Substitutions in a minibinder against superoxide dismutase

The target was superoxide dismutase: MNSMILHELYFDGLGAEGEADRALREALARDFGSVDRWRTEFVAMGKAMGGGSGRVLLLTYSHRDRKLVNQWAADHTHSVAGATPILALDMYEHSYHLDYGAAAAKYVDAFMENINWTNVARLHQAHAR

The starting binder was: MSPEVRRYIREFALIAVKAGMSPEEQAEFFSYHARYIRGLFNGRYSAEELVRAFEELVEEARR

Predicted complex (target, then binder):
Amino acid sequence: MNSMILHELYFDGLGAEGEADRALREALARDFGSVDRWRTEFVAMGKAMGGGSGRVLLLTYSHRDRKLVNQWAADHTHSVAGATPILALDMYEHSYHLDYGAAAAKYVDAFMENINWTNVARLHQAHAR
Amino acid sequence: MSPEVRRYIREFALIAVKAGMSPEEQAEFFSYHARYIRGLFNGRYSAEELVRAFEELVEEARR
């Protein structure tokens, strides 16, 4: 059930639409030091996830801490009440015999170029207010 | 195939093309996500129908 919700978030986050609005850019800069540092961290976390993990990398808004964080779905962020994911990268389970590390790196780069920023900004506005 | 389902498949095709996935990588990538598409649309489409559409949309995205 929860995996279907995160998979829908992943689907809705694709499409290379729009740009992060000013509020989202300011929140990323506040919470990560800069938008570029957020992106570098998110990309590095995704690329380090080799070997067919099947986990989901999230950009999440913590209502308790009122800040954005990058985190894996399996690190019990669900157990922290008042946290809402706004972007999901599904590091899909791969079959045997592929060099997942190289494929994962290309996949993460392609994902970053295809983020539906309108959707991410909408979710941030809805949940950070 | 409904426009909504085709739109979802198109986004996966665009990712696959931009990532430079080989045919084997594409098959693995899409077979994983196709099961969620089938669940989302109550099994209205067979895996074969979804794969065929994906392959068509990959070719479309390369143009």

All structures and effects described here came from computational prediction, not measurement.

The first design changed binder glutamate 4 to arginine, and the modelled interface improved greatly. Glu4, in the binder's first helix, had made no lasting contact, whereas Arg4 formed salt bridges with the target's Glu8 and Asp12. Replacing a negative charge with a positive one beside these acids probably outweighed the loss of contact between binder His33 and target His7. This design became the baseline.

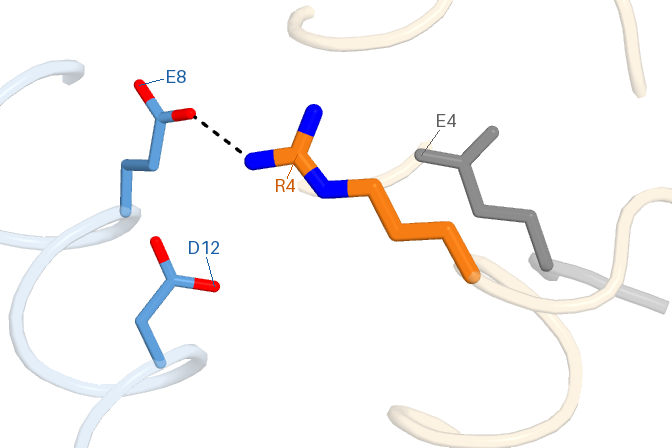
Glutamate 4 to arginine near target Glu8 and Asp12, with the old side chain gray, the new one orange and target residues blue. These views use one predicted model apiece and draw its polar contacts as dashes; only those that persist from model to model count as bonds in the text.

Changing binder alanine 19 to tryptophan made predicted binding much weaker. Ala19, in the first helix, had rested against the target's Lys106, and with tryptophan there the binder could not be placed reliably. A large double ring probably did not fit where a methyl group had sat. The baseline kept alanine.

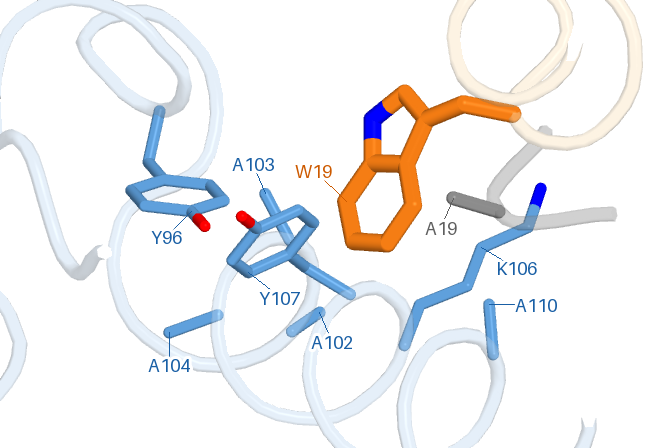
Alanine 19 to tryptophan, with target residues including Lys106, Tyr107 and Ala110.

The next design combined binder alanine 19 to leucine with phenylalanine 29 to glutamine, and the predicted effect was strongly negative. Phe29, in the second helix, had lain against the target's Tyr92 and Tyr107. The variant had no dependable bound arrangement and was dropped. Polar glutamine may have suited those aromatic rings poorly, or leucine may have crowded target Lys106, but the two effects could not be separated.

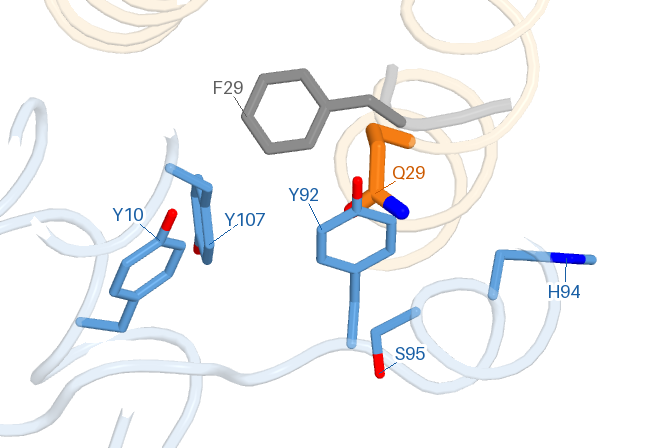
Phenylalanine 29 to glutamine, overlaid on the earlier design's pose, with target residues including Tyr92 and Tyr107.

With binder lysine 18 changed to tyrosine, the modelled interface deteriorated sharply. In the baseline, this first-helix lysine only grazed the target's Ala110, Glu113 and Asn114, yet without it the binder's placement became uncertain. Such light contacts did not explain so large an effect, although attraction between lysine and the acidic Glu113 could have mattered even at a distance. Lys18 stayed.

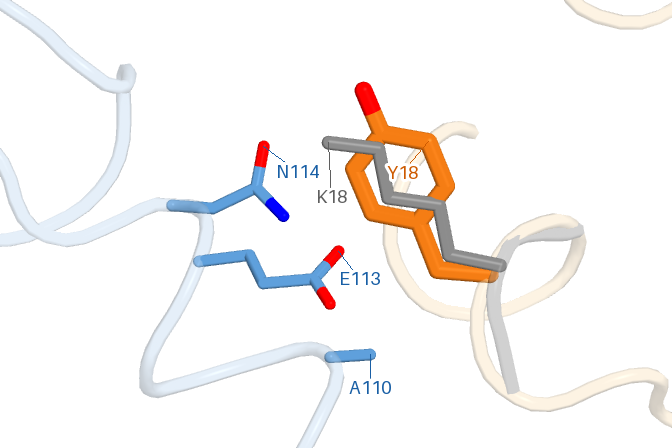
Lysine 18 to tyrosine, overlaid on the earlier design's pose beside target Ala110, Glu113 and Asn114.

Predicted binding was far weaker after the substitution of binder isoleucine 37 to glutamate. From the second helix, Ile37 had pressed against the target's Phe11, a ring also contacted by binder Tyr8, Phe12, Tyr36 and Leu40. No convincing complex emerged, and the change was discarded. Burying a carboxylate in such a hydrophobic cluster would strip away its water without offering a compensating charge, a likely reason for the result.

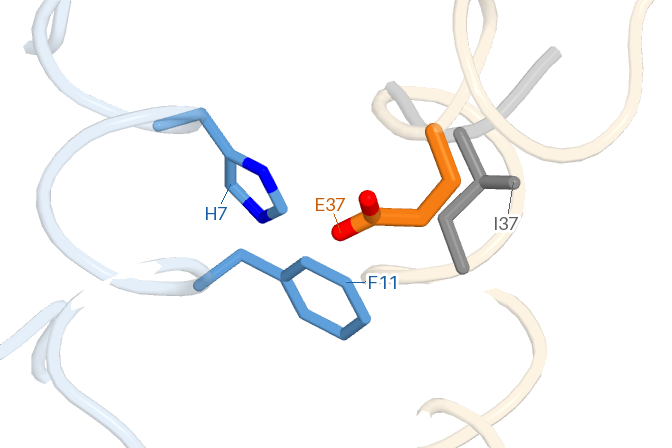
Isoleucine 37 to glutamate, with target His7 and Phe11.

Binder lysine 18 to proline and leucine 40 to serine together had a large negative predicted effect. Leu40, in the second helix, had nestled against the target's Met4, Glu8 and Phe11, while the variant's position was unresolved. Small, polar serine could have left that patch uncovered, and proline both removed a positive charge and risked distorting the first helix. Either might have been responsible, and neither was kept.

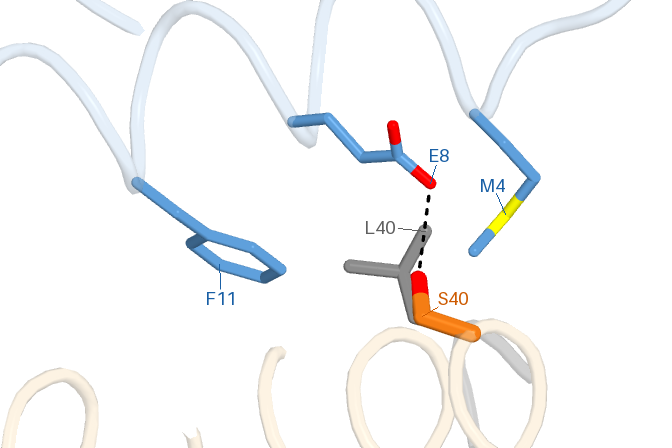
Leucine 40 to serine, with target Met4, Glu8 and Phe11.

When binder glutamate 11 was changed to lysine, the modelled interface deteriorated. Glu11, in the first helix, had lain along the target's loop residues Leu14 and Gly15. Lysine still touched Leu14 and added hydrogen bonds to the target backbone at Phe11 and Leu14. Elsewhere, however, binder Arg4 lost its salt bridge to target Glu8, and binder Arg7 and Phe12 lost their hydrogen bond and packing, respectively, with target Leu14. Another positive charge near the two arginines may have unsettled more than it added. The baseline stood.

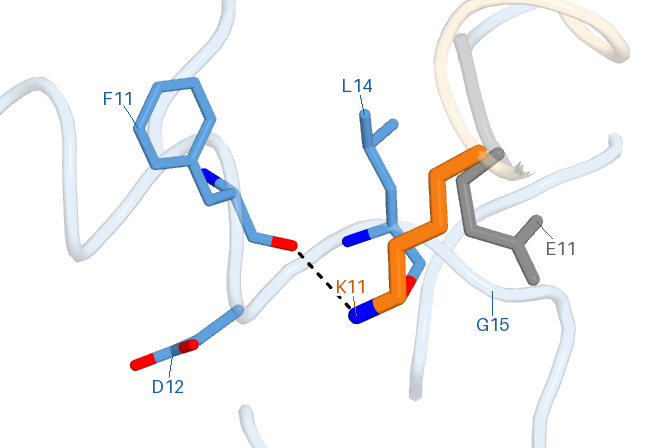
Glutamate 11 to lysine, with target Phe11, Asp12, Leu14 and Gly15.

A design changing binder lysine 18 to leucine gave much weaker predicted binding. Lysine's faint contacts with target Ala110, Glu113 and Asn114 gave way to a complex too uncertain to interpret. Leucine suits helices and is smaller than tyrosine, so the loss of positive charge was a more plausible shared cause than bulk or helix distortion. Lysine was again retained.

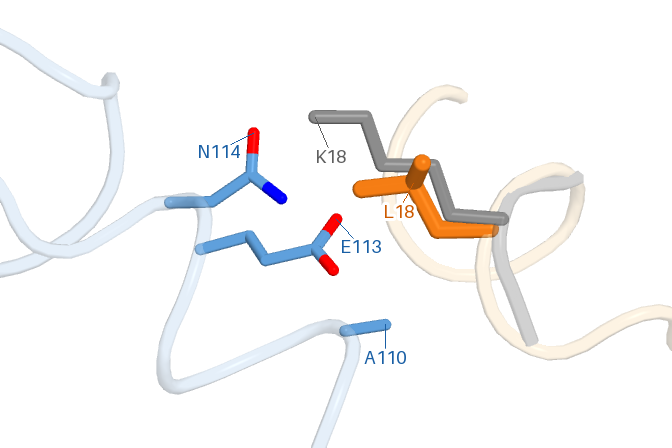
Lysine 18 to leucine, superimposed on the earlier design's pose near target Ala110, Glu113 and Asn114.

Pairing binder arginine 7 to asparagine with tyrosine 36 to histidine caused the modelled interface to deteriorate severely. Arg7, in the first helix, had hydrogen-bonded to the backbone of target Leu14, and Tyr36, in the second, had covered target Met4, His7 and Phe11. The shorter replacements may have failed to reach those partners, but with two changes and no trustworthy placement, the cause remained open. The pair was set aside.

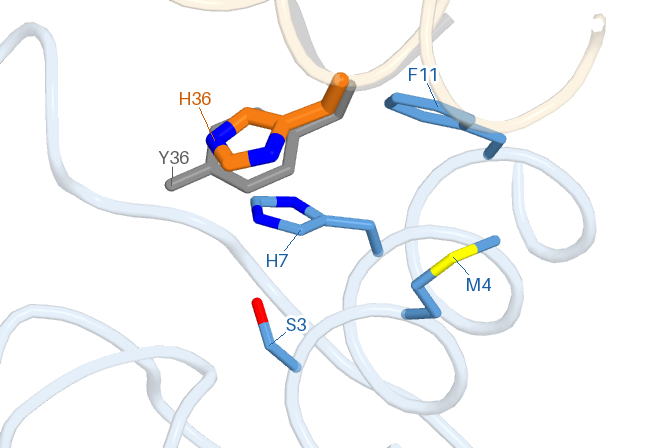
Tyrosine 36 to histidine, with target Ser3, Met4, His7 and Phe11.

For binder tyrosine 32 to asparagine with leucine 40 to tyrosine, the predicted effect was heavily negative. Tyr32, in the second helix, had hydrogen-bonded to target His7 and leaned on Asp90 and Tyr92. The variant found no clear seat on the target and was not kept. Asparagine may have offered too little surface, or tyrosine may have been too bulky for leucine's place beside target Met4 and Phe11.

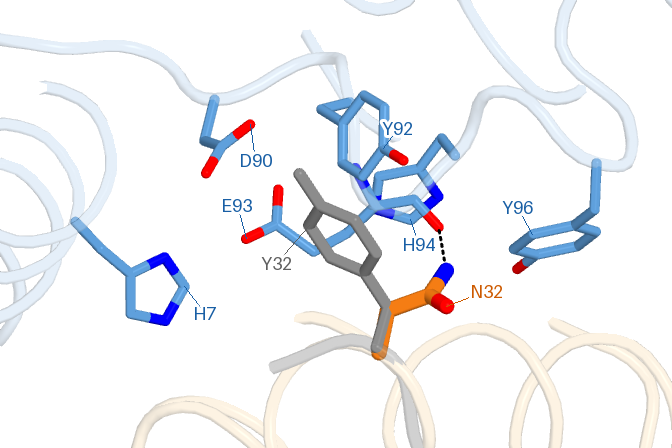
Tyrosine 32 to asparagine, with target residues including His7, Asp90 and Tyr92.

On its own, binder arginine 7 to methionine left predicted binding far weaker. Methionine's side chain could not donate arginine's hydrogen bond to the backbone of target Leu14, and the model gave no reliable docking arrangement. The substitution also removed a positive charge from a helix facing target Glu8 and Asp12, so the hydrogen bond was not necessarily the cause. Arg7 remained in the baseline.

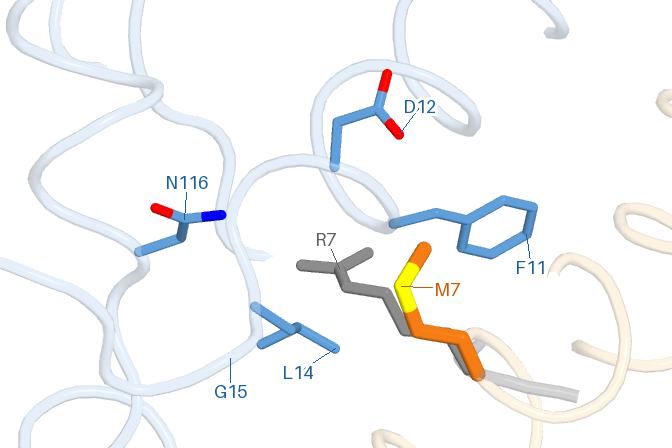
Arginine 7 to methionine, overlaid on the earlier design's pose, with target residues including Asp12, Leu14 and Gly15.

Binder glutamate 11 to glycine and alanine 19 to glycine came together, and the modelled interface improved. Gly11 only brushed target Leu14 and Gly15, and Gly19 only skimmed target Lys106 and Ala110. New contacts appeared elsewhere: binder Tyr8 met target Asp12, binder Ile15 reached target Phe111, and binder Arg10 hydrogen-bonded to the backbone of target Gly15. Binder His33 stopped packing against target Asp90, and binder Arg7 lost its backbone hydrogen bond, which was evidently dispensable here. Removing side chains may have let the first helix settle differently, though neither glycine could be credited alone. Both entered the baseline.

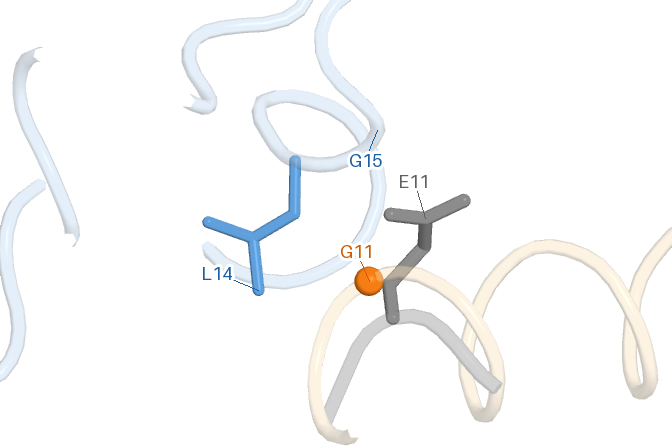
Glutamate 11 to glycine, with target Leu14 and Gly15.

Changing binder phenylalanine 12 to leucine made predicted binding stronger. From the first helix, leucine touched the same target residues as phenylalanine had, Tyr10, Phe11 and Leu14, while binder His33 lost a hydrogen bond to target Asp90 and contact with Tyr92. These contacts did not account for the gain, although a smaller, branched hydrophobic side chain may have fitted the patch more comfortably. Leu12 was carried forward.

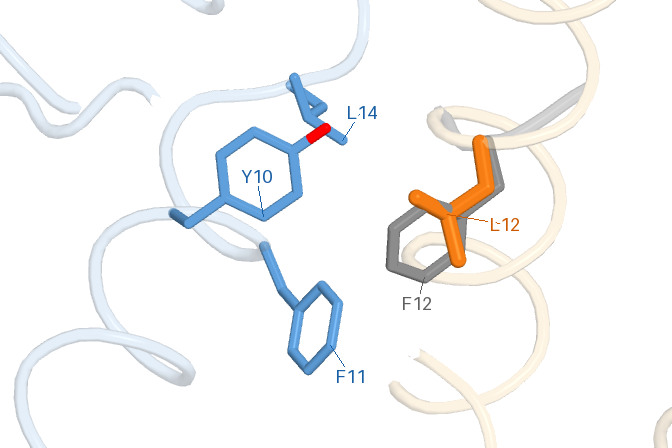
Phenylalanine 12 to leucine, with target Tyr10, Phe11 and Leu14.

The predicted effect of binder glutamate 28 to alanine was essentially neutral. Glu28, in the second helix, had made only glancing contact with the target's His94, and alanine made no consistent contact at all. The position appeared to lie at the rim of the interface and contribute little. The baseline kept glutamate.

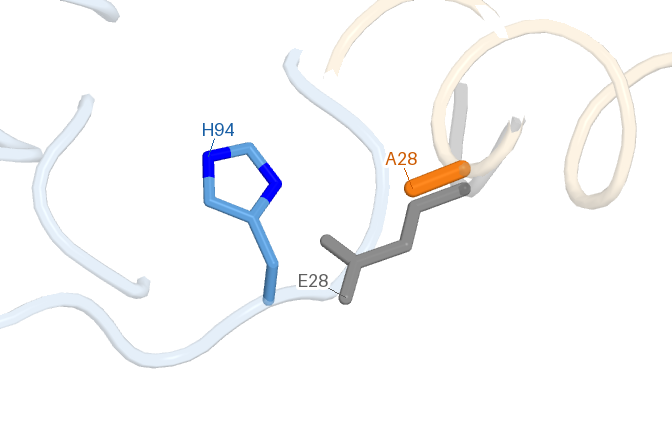
Glutamate 28 to alanine, with target His94.

After the substitution of binder tyrosine 36 to glutamate, predicted binding was weaker. Glutamate still touched target His7 and Phe11 and gained a hydrogen bond to His7, but it lost tyrosine's contact with target Met4. The new polar bond apparently did not repay the loss of a broad ring over a largely nonpolar surface, and Tyr36 was retained.

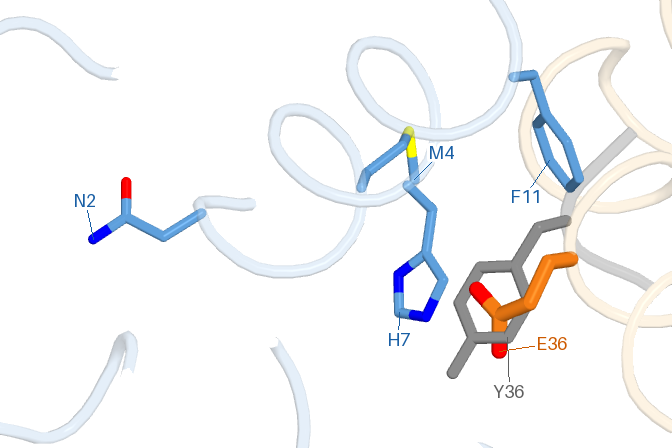
Tyrosine 36 to glutamate, with target Asn2, Met4, His7 and Phe11.

Returning binder glycine 19 to alanine while changing phenylalanine 29 to methionine left predicted binding about the same. Ala19 regained its packing against target Lys106, while Met29 kept contact with target Tyr92 but not Tyr107. Binder Glu25 also formed a salt bridge with target Lys106, and binder Tyr32 recovered its hydrogen bond to target His7 and its contact with Asp90. Gains and losses may have cancelled, or both substitutions may have mattered little. The baseline did not change.

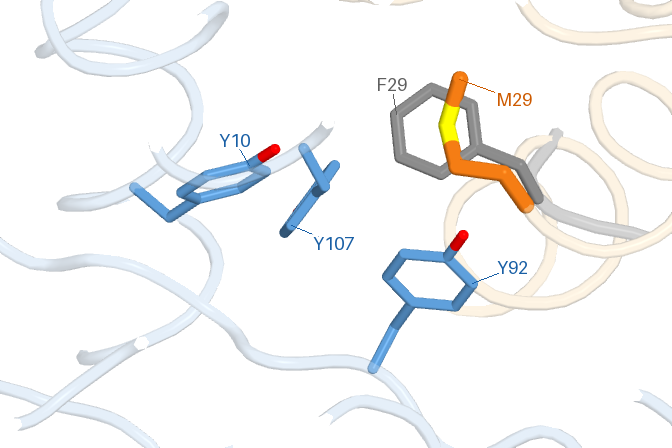
Phenylalanine 29 to methionine, with target Tyr10, Tyr92 and Tyr107.

With binder lysine 18 changed to glutamate and tyrosine 32 to phenylalanine, the modelled interface deteriorated greatly. In this baseline, Lys18 rested on target Ala110 and formed a salt bridge with Glu113, and glutamate kept only the Ala110 contact. Phe32 preserved tyrosine's contact with target Tyr92 and also touched His7. Placing an acid beside Glu113 was the likelier cause, given the other substitutions at position 18, but this design did not isolate it. Neither change was adopted.

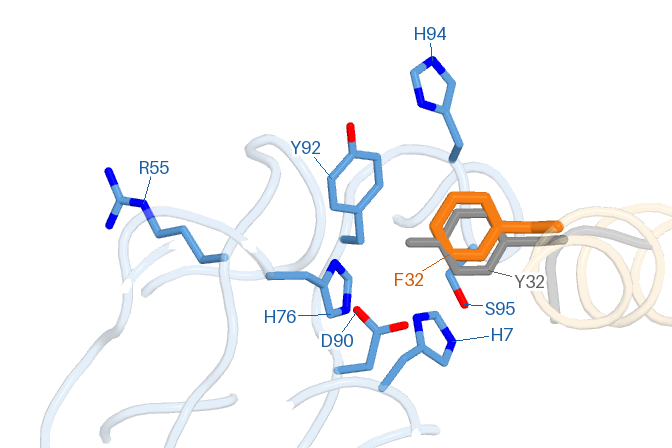
Tyrosine 32 to phenylalanine, with target residues including His7, Asp90 and Tyr92.

Binder tyrosine 8 to arginine had a negative predicted effect. Tyr8, in the first helix, had lain against target Phe11 and Asp12 and hydrogen-bonded to the latter. Arginine still touched Phe11 and formed salt bridges with target Glu8 and Asp12. With binder Arg4 already engaging that acidic patch, another flexible, charged side chain was perhaps worth less than a rigid ring. Tyrosine stayed.

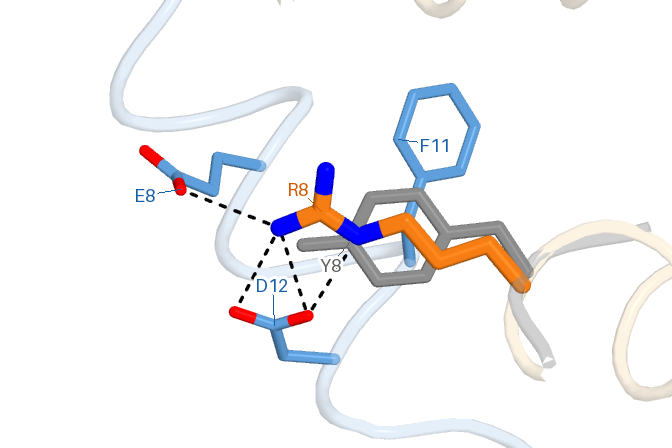
Tyrosine 8 to arginine, with target Glu8, Phe11 and Asp12.

The best design overall carried glutamate 4 to arginine, glutamate 11 to glycine, phenylalanine 12 to leucine and alanine 19 to glycine. Its interface was modelled with confidence, and its predicted binding was much stronger than that of the starting binder.

Its sequence was: MSPRVRRYIRGLALIAVKGGMSPEEQAEFFSYHARYIRGLFNGRYSAEELVRAFEELVEEARR

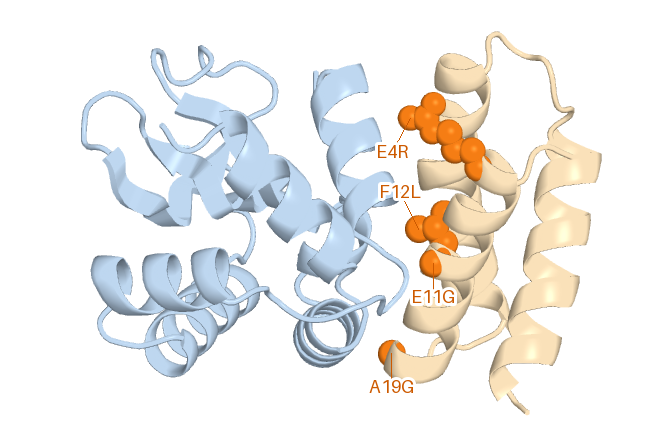
The whole final complex, with the target pale blue, the binder pale orange and side chains that differ from the start as orange spheres.

The predictions favored a binder that surrounded the target's Phe11 with hydrophobic and aromatic side chains: Tyr8, Leu12, Tyr36, Ile37 and Leu40. Leucine was preferred to phenylalanine at position 12, and the charged replacements tried at 8, 36 and 37 were unfavorable, even when they added polar bonds. Alongside this core, binder Ile15 contacted target Leu14, Tyr107, Phe111 and Asn114, binder Phe29 and Tyr32 met target Tyr92, and binder His33 lay against target Tyr10, Phe11 and Asp90. None of those binder positions was varied alone, so their requirements were less certain.

Around the core, the predictions favored positive charge at particular binder positions: arginine at 4 near target Glu8 and Asp12, lysine at 18 near target Glu113, and arginine at 7, whose role the contacts did not settle. That preference did not extend to positions 8 or 11. Position 19 suited glycine or alanine rather than a bulky ring, glycine at 11 was favorable as part of a pair, and position 28 tolerated alanine. The changes to avoid were chiefly putting charge into the core, crowding position 19, and replacing Arg7 or Lys18.